Designing a minibinder against catechol 2,3-dioxygenase

The target was catechol 2,3-dioxygenase from Chloroflexota.

Target sequence: MKTQRLNHLQIAVTDLDRSLAFYEGLFGMQELFRAGPDMVFLKSPNADDLFTLRRVDEPLDTTAGGLQHFGFTVSKEAHVAAVEEVRAFGAEIIEVGQHGDGAAYVYLKDPDGYVIEIGT

Starting binder sequence: MTEEMKKQIQSIYERVKGNESRALTVLSIIKSAAEGEGRKPSKSMKEFWEGIKQYPQLQEYVKKLQ

Predicted structure:
């Protein structure tokens, strides 16, 4: 079989409302609906993607599971401004640099320590 | 089931009706959380899944996940 695209991503979080505020505030993601007190489904504003937050009670080590990072596509304008936007939001920047074609890249942490890359 | 849960289940139905692929994906994620596949099962997700299974307009999708 051949895949067409990533269908969805689900991450475990320790505080649902904190993570929701992060993805809504920094990336403009939109809450689709909740499933009980511990699960929220999100999408990008102009796409049919699916991103799920699941609150868990157990201790969470986001560095232990082999997931190195995941990324979101943003507009070329937002990508150029990404470092300023991440800093203004107050999120933790891990690495900033530039590809050979001059396009900036930014790696940052979400509230639980998941590493996110901003791409175009 | 609580009034909040009923509203959430209604909202899910309204967002997935007419899109079987999306409906099955969403419900399979909820079912997995309720049954603990890949993570510890949660009581709140078990209760939510029981509510889903009782929602008439979602029955066609629930049936395909069993």

All structures and binding changes were computed predictions, and none was measured.

The first variant gave the binder asparagine in place of Arg22 and leucine in place of Phe48. The predicted result was a large loss of binding relative to its parent, the starting design. Arg22 had hydrogen-bonded to the backbone of target Asp48 and Asp49, and Phe48 had covered target Ala35 and Gly36. The variant could not be placed reliably on the target, so its contacts were unknown.

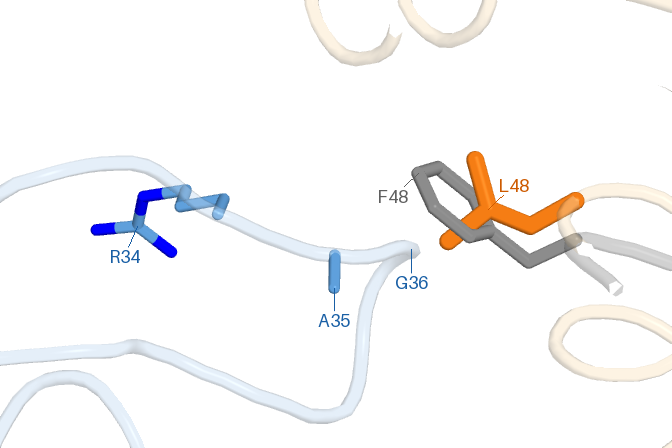
Leucine in place of Phe48 near target Arg34, Ala35 and Gly36, with the old side chain gray, the new one orange and target residues blue. The close-ups each come from a single predicted structure, whose polar contacts are dashed; the description keeps to bonds found in a majority of the models.

With aspartate in place of both Ile12 and Lys40, predicted binding went down sharply. No dependable complex emerged. In the parent, Ile12 had rested against target Phe33, and Lys40 had made a backbone hydrogen bond to target Arg54. A charge beside the phenyl ring was plausibly costly, though neither edit was tested alone.

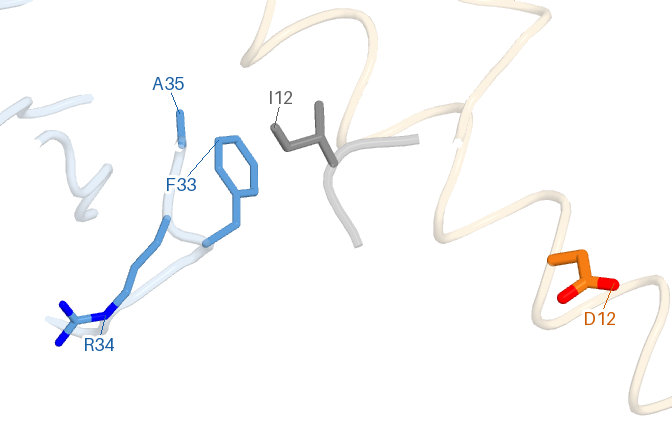
Aspartate in place of Ile12, overlaid on the parent's pose, near target Phe33, Arg34 and Ala35.

After leucine went in place of Ile30, arginine in place of Lys40 and isoleucine in place of Met45, modelled affinity was lower. Leu30 kept target Ala35 and Phe41 and added Met39, while Ile45 exchanged target Ala35 for Asp38. Binder positions 33 and 40 lost their backbone hydrogen bonds to target Arg54, which may have outweighed the new packing.

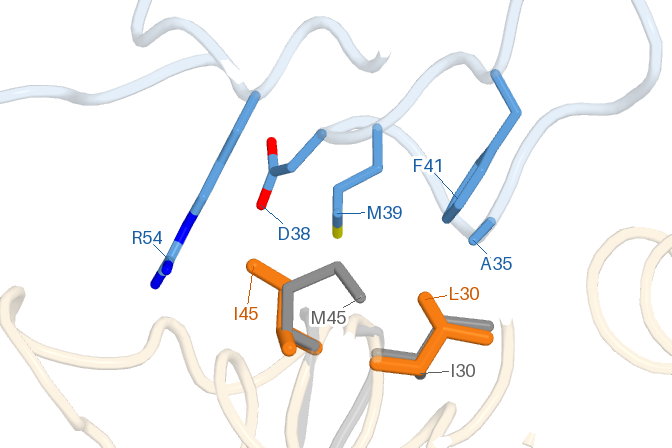
Leucine in place of Ile30 and isoleucine in place of Met45, near target Ala35, Asp38, Met39 and Phe41.

For aspartate in place of Ser11 and lysine in place of Ile12, the computed result was a large loss of binding. Ser11 had only grazed target Leu32 and Phe33, and the variant had no convincing bound arrangement. Both charges at binder position 12 had now accompanied steep losses, suggesting that target Phe33 preferred a nonpolar neighbor.

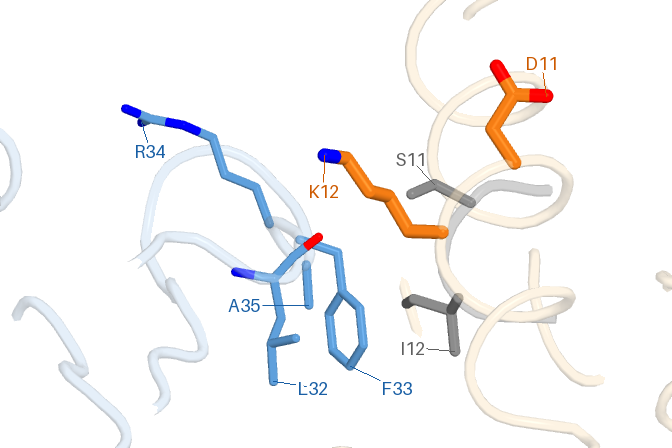
Aspartate in place of Ser11 and lysine in place of Ile12, overlaid on the parent's pose, near target Leu32 and Phe33.

With phenylalanine in place of Arg15, leucine in place of Ile29 and tyrosine in place of Arg39, predicted binding went up, and this variant became the parent. Phe15 met target Leu32 and Phe33 as arginine had, but without bringing a charge to that oily patch. Leu29 kept target His8 and Phe41 and left Met39. Tyr39 traded a salt bridge with target Glu58 for broad packing across Ala12, Arg54, Val56, Glu58 and Leu60, plus a backbone hydrogen bond to Arg54.

Nearby, binder Glu37 and Lys40 gained backbone hydrogen bonds to target Arg54 and Glu58, respectively, although binder Arg22 lost its bonds to the target backbone. A better seated loop was a plausible explanation, but no single edit could be credited.

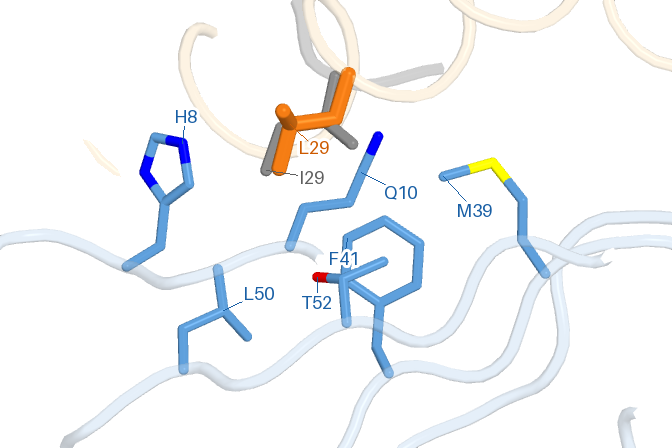
Leucine in place of Ile29, near target His8, Met39 and Phe41.

After tyrosine went in place of Val26, tryptophan in place of Glu37 and leucine in place of Tyr39, expected affinity was far lower. No trustworthy complex was available to explain it. Tyrosine may have crowded target Phe33 and Phe41, where valine had fitted, and the loop edits may have disturbed the hydrogen bonds to target Arg54.

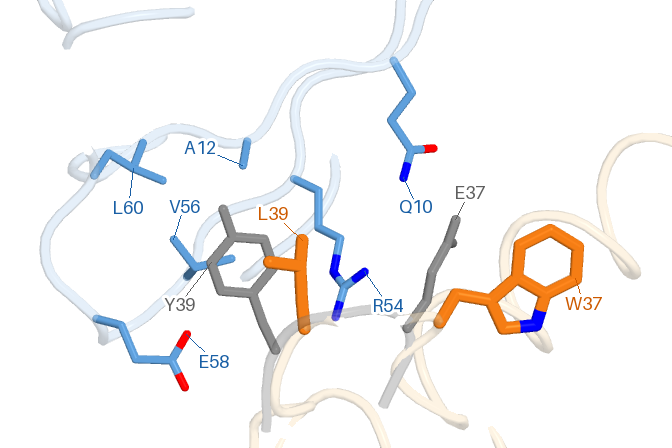
Tryptophan in place of Glu37 and leucine in place of Tyr39, near target Arg54, Val56, Glu58 and Leu60.

The variant with leucine in place of both Phe15 and Met45 and tyrosine in place of Phe48 showed a large predicted loss of binding. Leu15 and Tyr48 kept their predecessors' partners. Leu45 shifted from target Ala35 to Asp38, gaining a backbone hydrogen bond, while binder Tyr39 stopped packing against target Arg54. These modest changes did not explain so large a drop.

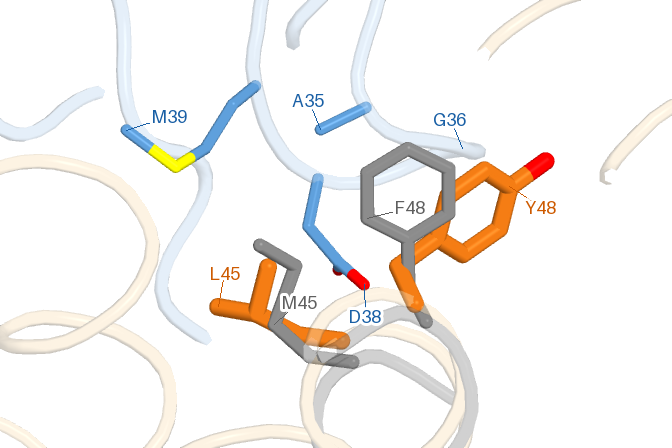
Leucine in place of Met45 and tyrosine in place of Phe48, near target Ala35, Gly36, Asp38 and Met39.

With tyrosine in place of Met45 and leucine in place of Phe48, computed binding fell steeply. Tyr45 spread along target Ala35 through Met39 and hydrogen-bonded to that backbone, but Leu48 scarcely reached target Gly36. Binder Gln8 lost its hold on target Arg34 and Gly36, and binder Arg22 its salt bridge to target Asp48. Extra contact at one position apparently could not repay the losses around it.

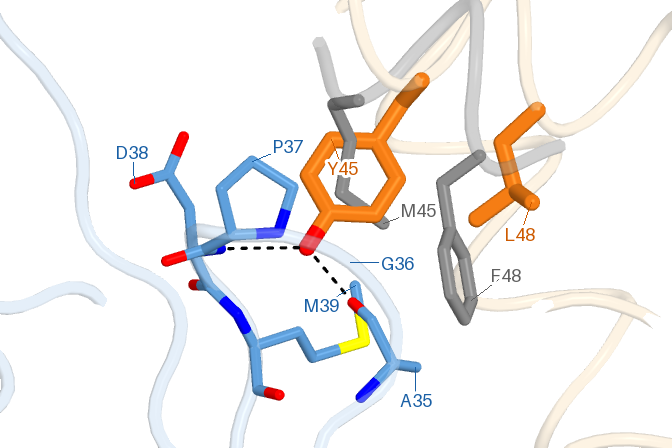
Tyrosine in place of Met45 and leucine in place of Phe48, near target Ala35 through Met39.

After isoleucine went in place of Val26 and phenylalanine in place of Leu29, predicted affinity was much lower. Both residues kept the old contacts and also reached target Leu50, so the contacts offered no explanation. The larger side chains may have strained a close fit around target Phe41.

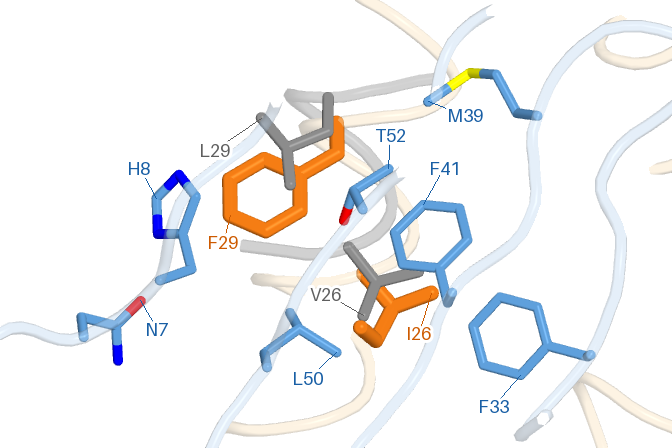
Isoleucine in place of Val26 and phenylalanine in place of Leu29, near target His8, Phe33, Phe41 and Leu50.

For histidine in place of Arg22, methionine in place of Val26 and phenylalanine in place of Ile30, the modelled result was a large loss of binding. The variant's placement was uncertain. It lacked the arginine that had paired with target Asp48, and it added bulk where the parent met target Phe33, Ala35 and Phe41, again consistent with crowding.

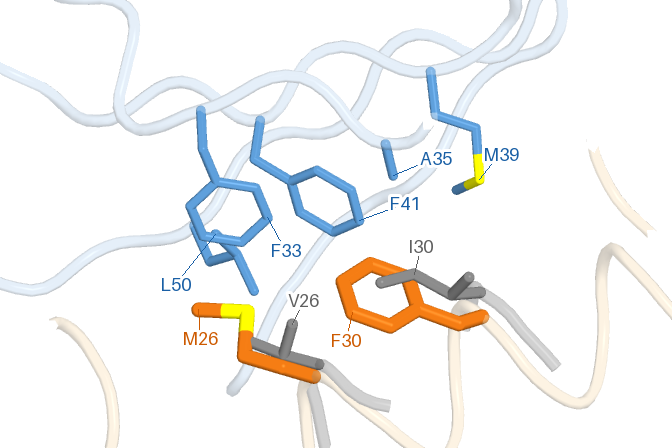
Methionine in place of Val26 and phenylalanine in place of Ile30, near target Phe33, Ala35 and Phe41.

With serine in place of Gln8 and arginine in place of Tyr39, predicted binding went far down. Ser8 hydrogen-bonded to the backbone of target Arg34 but lost glutamine's packing there and its bond to target Gly36. Arg39 regained the salt bridge to target Glu58, yet covered less of the patch and sat near the like charge of target Arg54. Binder Glu37 and Lys40 lost their backbone hydrogen bonds, supporting the inference that tyrosine helped seat the loop.

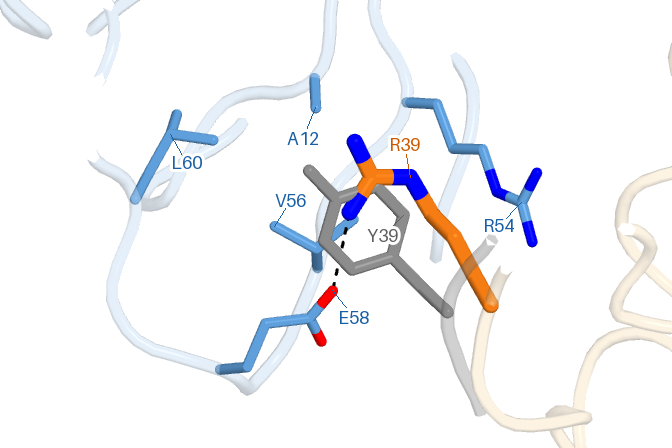
Arginine in place of Tyr39, near target Arg54, Val56 and Glu58.

After phenylalanine went in place of Ile12, valine in place of Ser44 and histidine in place of Phe48, computed affinity was far lower. Phe12 still met target Phe33, Val44 still met target Pro37, and His48 kept the old packing while adding a hydrogen bond to the backbone of target Gly36. The contacts left this loss unexplained.

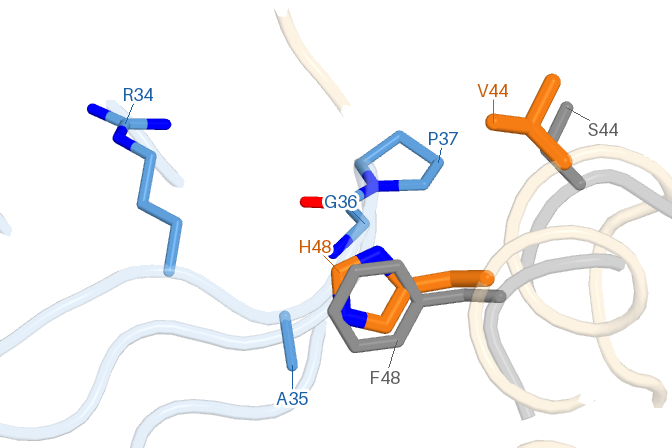
Valine in place of Ser44 and histidine in place of Phe48, near target Ala35, Gly36 and Pro37.

The variant with glutamine in place of Met5, proline in place of Ile30 and tyrosine in place of Phe48 gave a large predicted loss of binding. No credible bound structure resulted. Met5 had only brushed target Pro37, whereas Ile30 and Phe48 had both lain against target Ala35. Proline lacks the backbone hydrogen that a helix uses, so it may have distorted the binder's second helix.

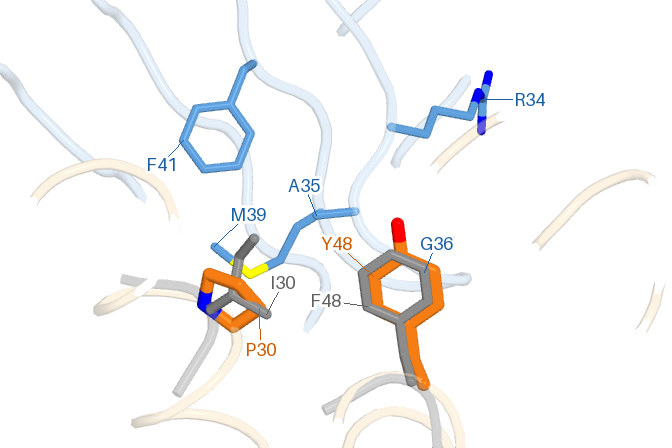
Proline in place of Ile30 and tyrosine in place of Phe48, near target Ala35, Gly36 and Phe41.

With arginine in place of Ser42 and leucine in place of Met45, modelled binding went up, and both edits were carried forward. Ser42 had hydrogen-bonded to target Asp38. The longer, positive Arg42 formed salt bridges with target Asp38 and Asp57, despite lying close to target Arg55. Leu45 left target Ala35, kept Met39, and added packing and a backbone hydrogen bond to Asp38, which also gained a hydrogen bond from binder Ser44. Binder Tyr39 again lost its packing on target Arg54. Leu45 had made the same contacts in an earlier losing variant, so arginine seemed the likelier source of the gain, though it was never isolated.

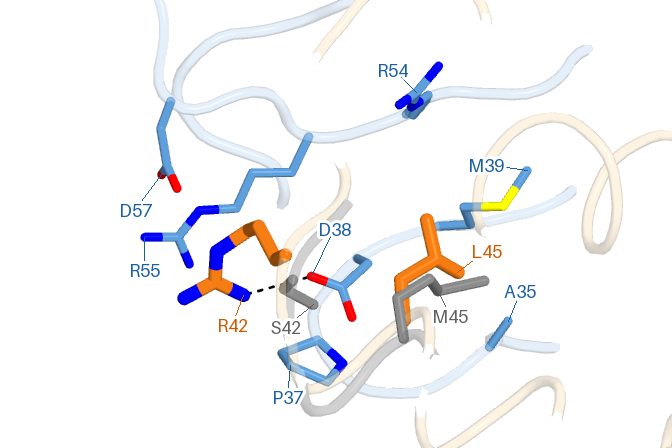
Arginine in place of Ser42 and leucine in place of Met45, near target Asp38, Met39, Arg55 and Asp57.

After leucine went in place of Gln8, isoleucine in place of Leu29 and serine in place of Arg42, expected affinity was lower than the new parent's. Ile29 kept the same partners, but Leu8 only skimmed target Arg34 and Gly36. Ser42 offered a hydrogen bond to target Asp38 instead of salt bridges, and binder Ser44 and Leu45 lost their bonds to that aspartate. Weaker polar anchoring at either site could have been responsible.

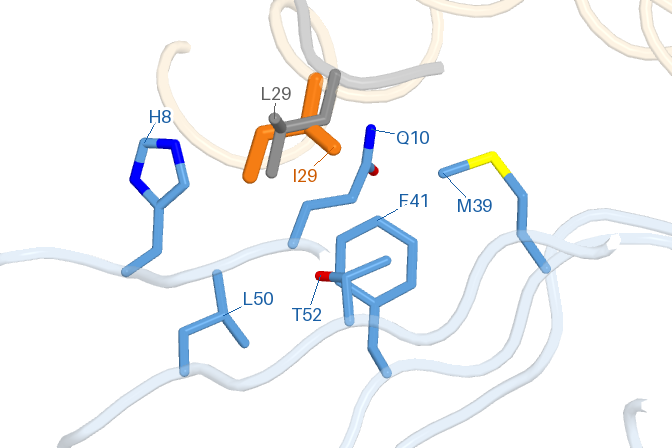
Isoleucine in place of Leu29, near target His8, Met39 and Phe41.

For proline in place of Ile12, tyrosine in place of Phe15 and serine in place of Val26, the predicted result was a large loss of binding. The complex could not be modelled with confidence. All the replaced residues had touched target Phe33, so a disturbed first helix and a more polar surface around that ring were plausible causes.

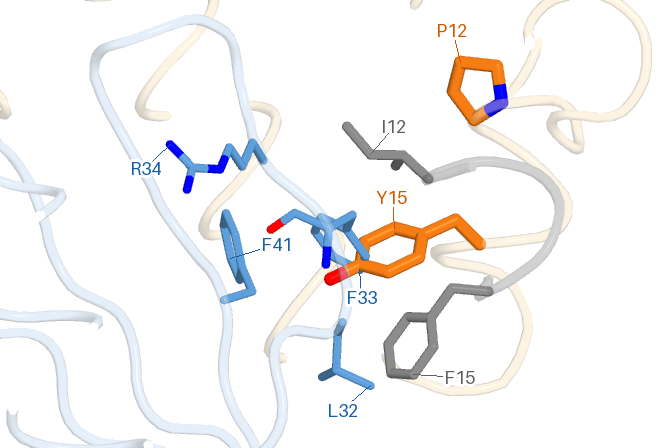
Proline in place of Ile12 and tyrosine in place of Phe15, overlaid on the parent's pose, near target Leu32 and Phe33.

The best design overall carried Phe15, Leu29, Tyr39, Arg42 and Leu45. Its interface was modelled with confidence, and it was predicted to bind far better than the start.

Final binder sequence: MTEEMKKQIQSIYEFVKGNESRALTVLSLIKSAAEGEGYKPRKSLKEFWEGIKQYPQLQEYVKKLQ

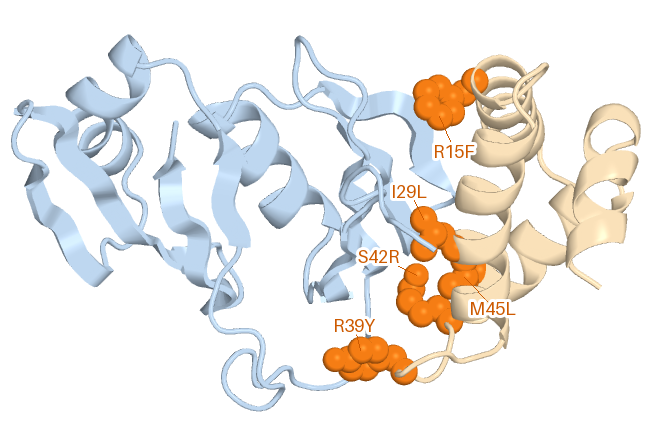
The final complex, with the target pale blue, the binder pale orange and side chains that differ from the start as orange spheres.

The predictions favored a closely fitted nonpolar face: binder Ile12 and Phe15 against target Phe33, modest aliphatic residues at Val26, Leu29 and Ile30 around target Phe41, Leu45 on target Met39, and Phe48 over target Ala35 and Gly36. Around that face, they favored binder Gln8 reaching the backbone of target Gly36, an aromatic Tyr39 in a loop hydrogen-bonded to target Arg54 and Glu58, a positive Arg42 between target Asp38 and Asp57, and a small polar Ser44 beside target Asp38. They disfavored variants with charge at binder position 12, proline in the contacting helices, extra bulk at positions 26, 29 or 30, or any tested replacement of Phe48. Because edits always came in groups, each preference remained an inference.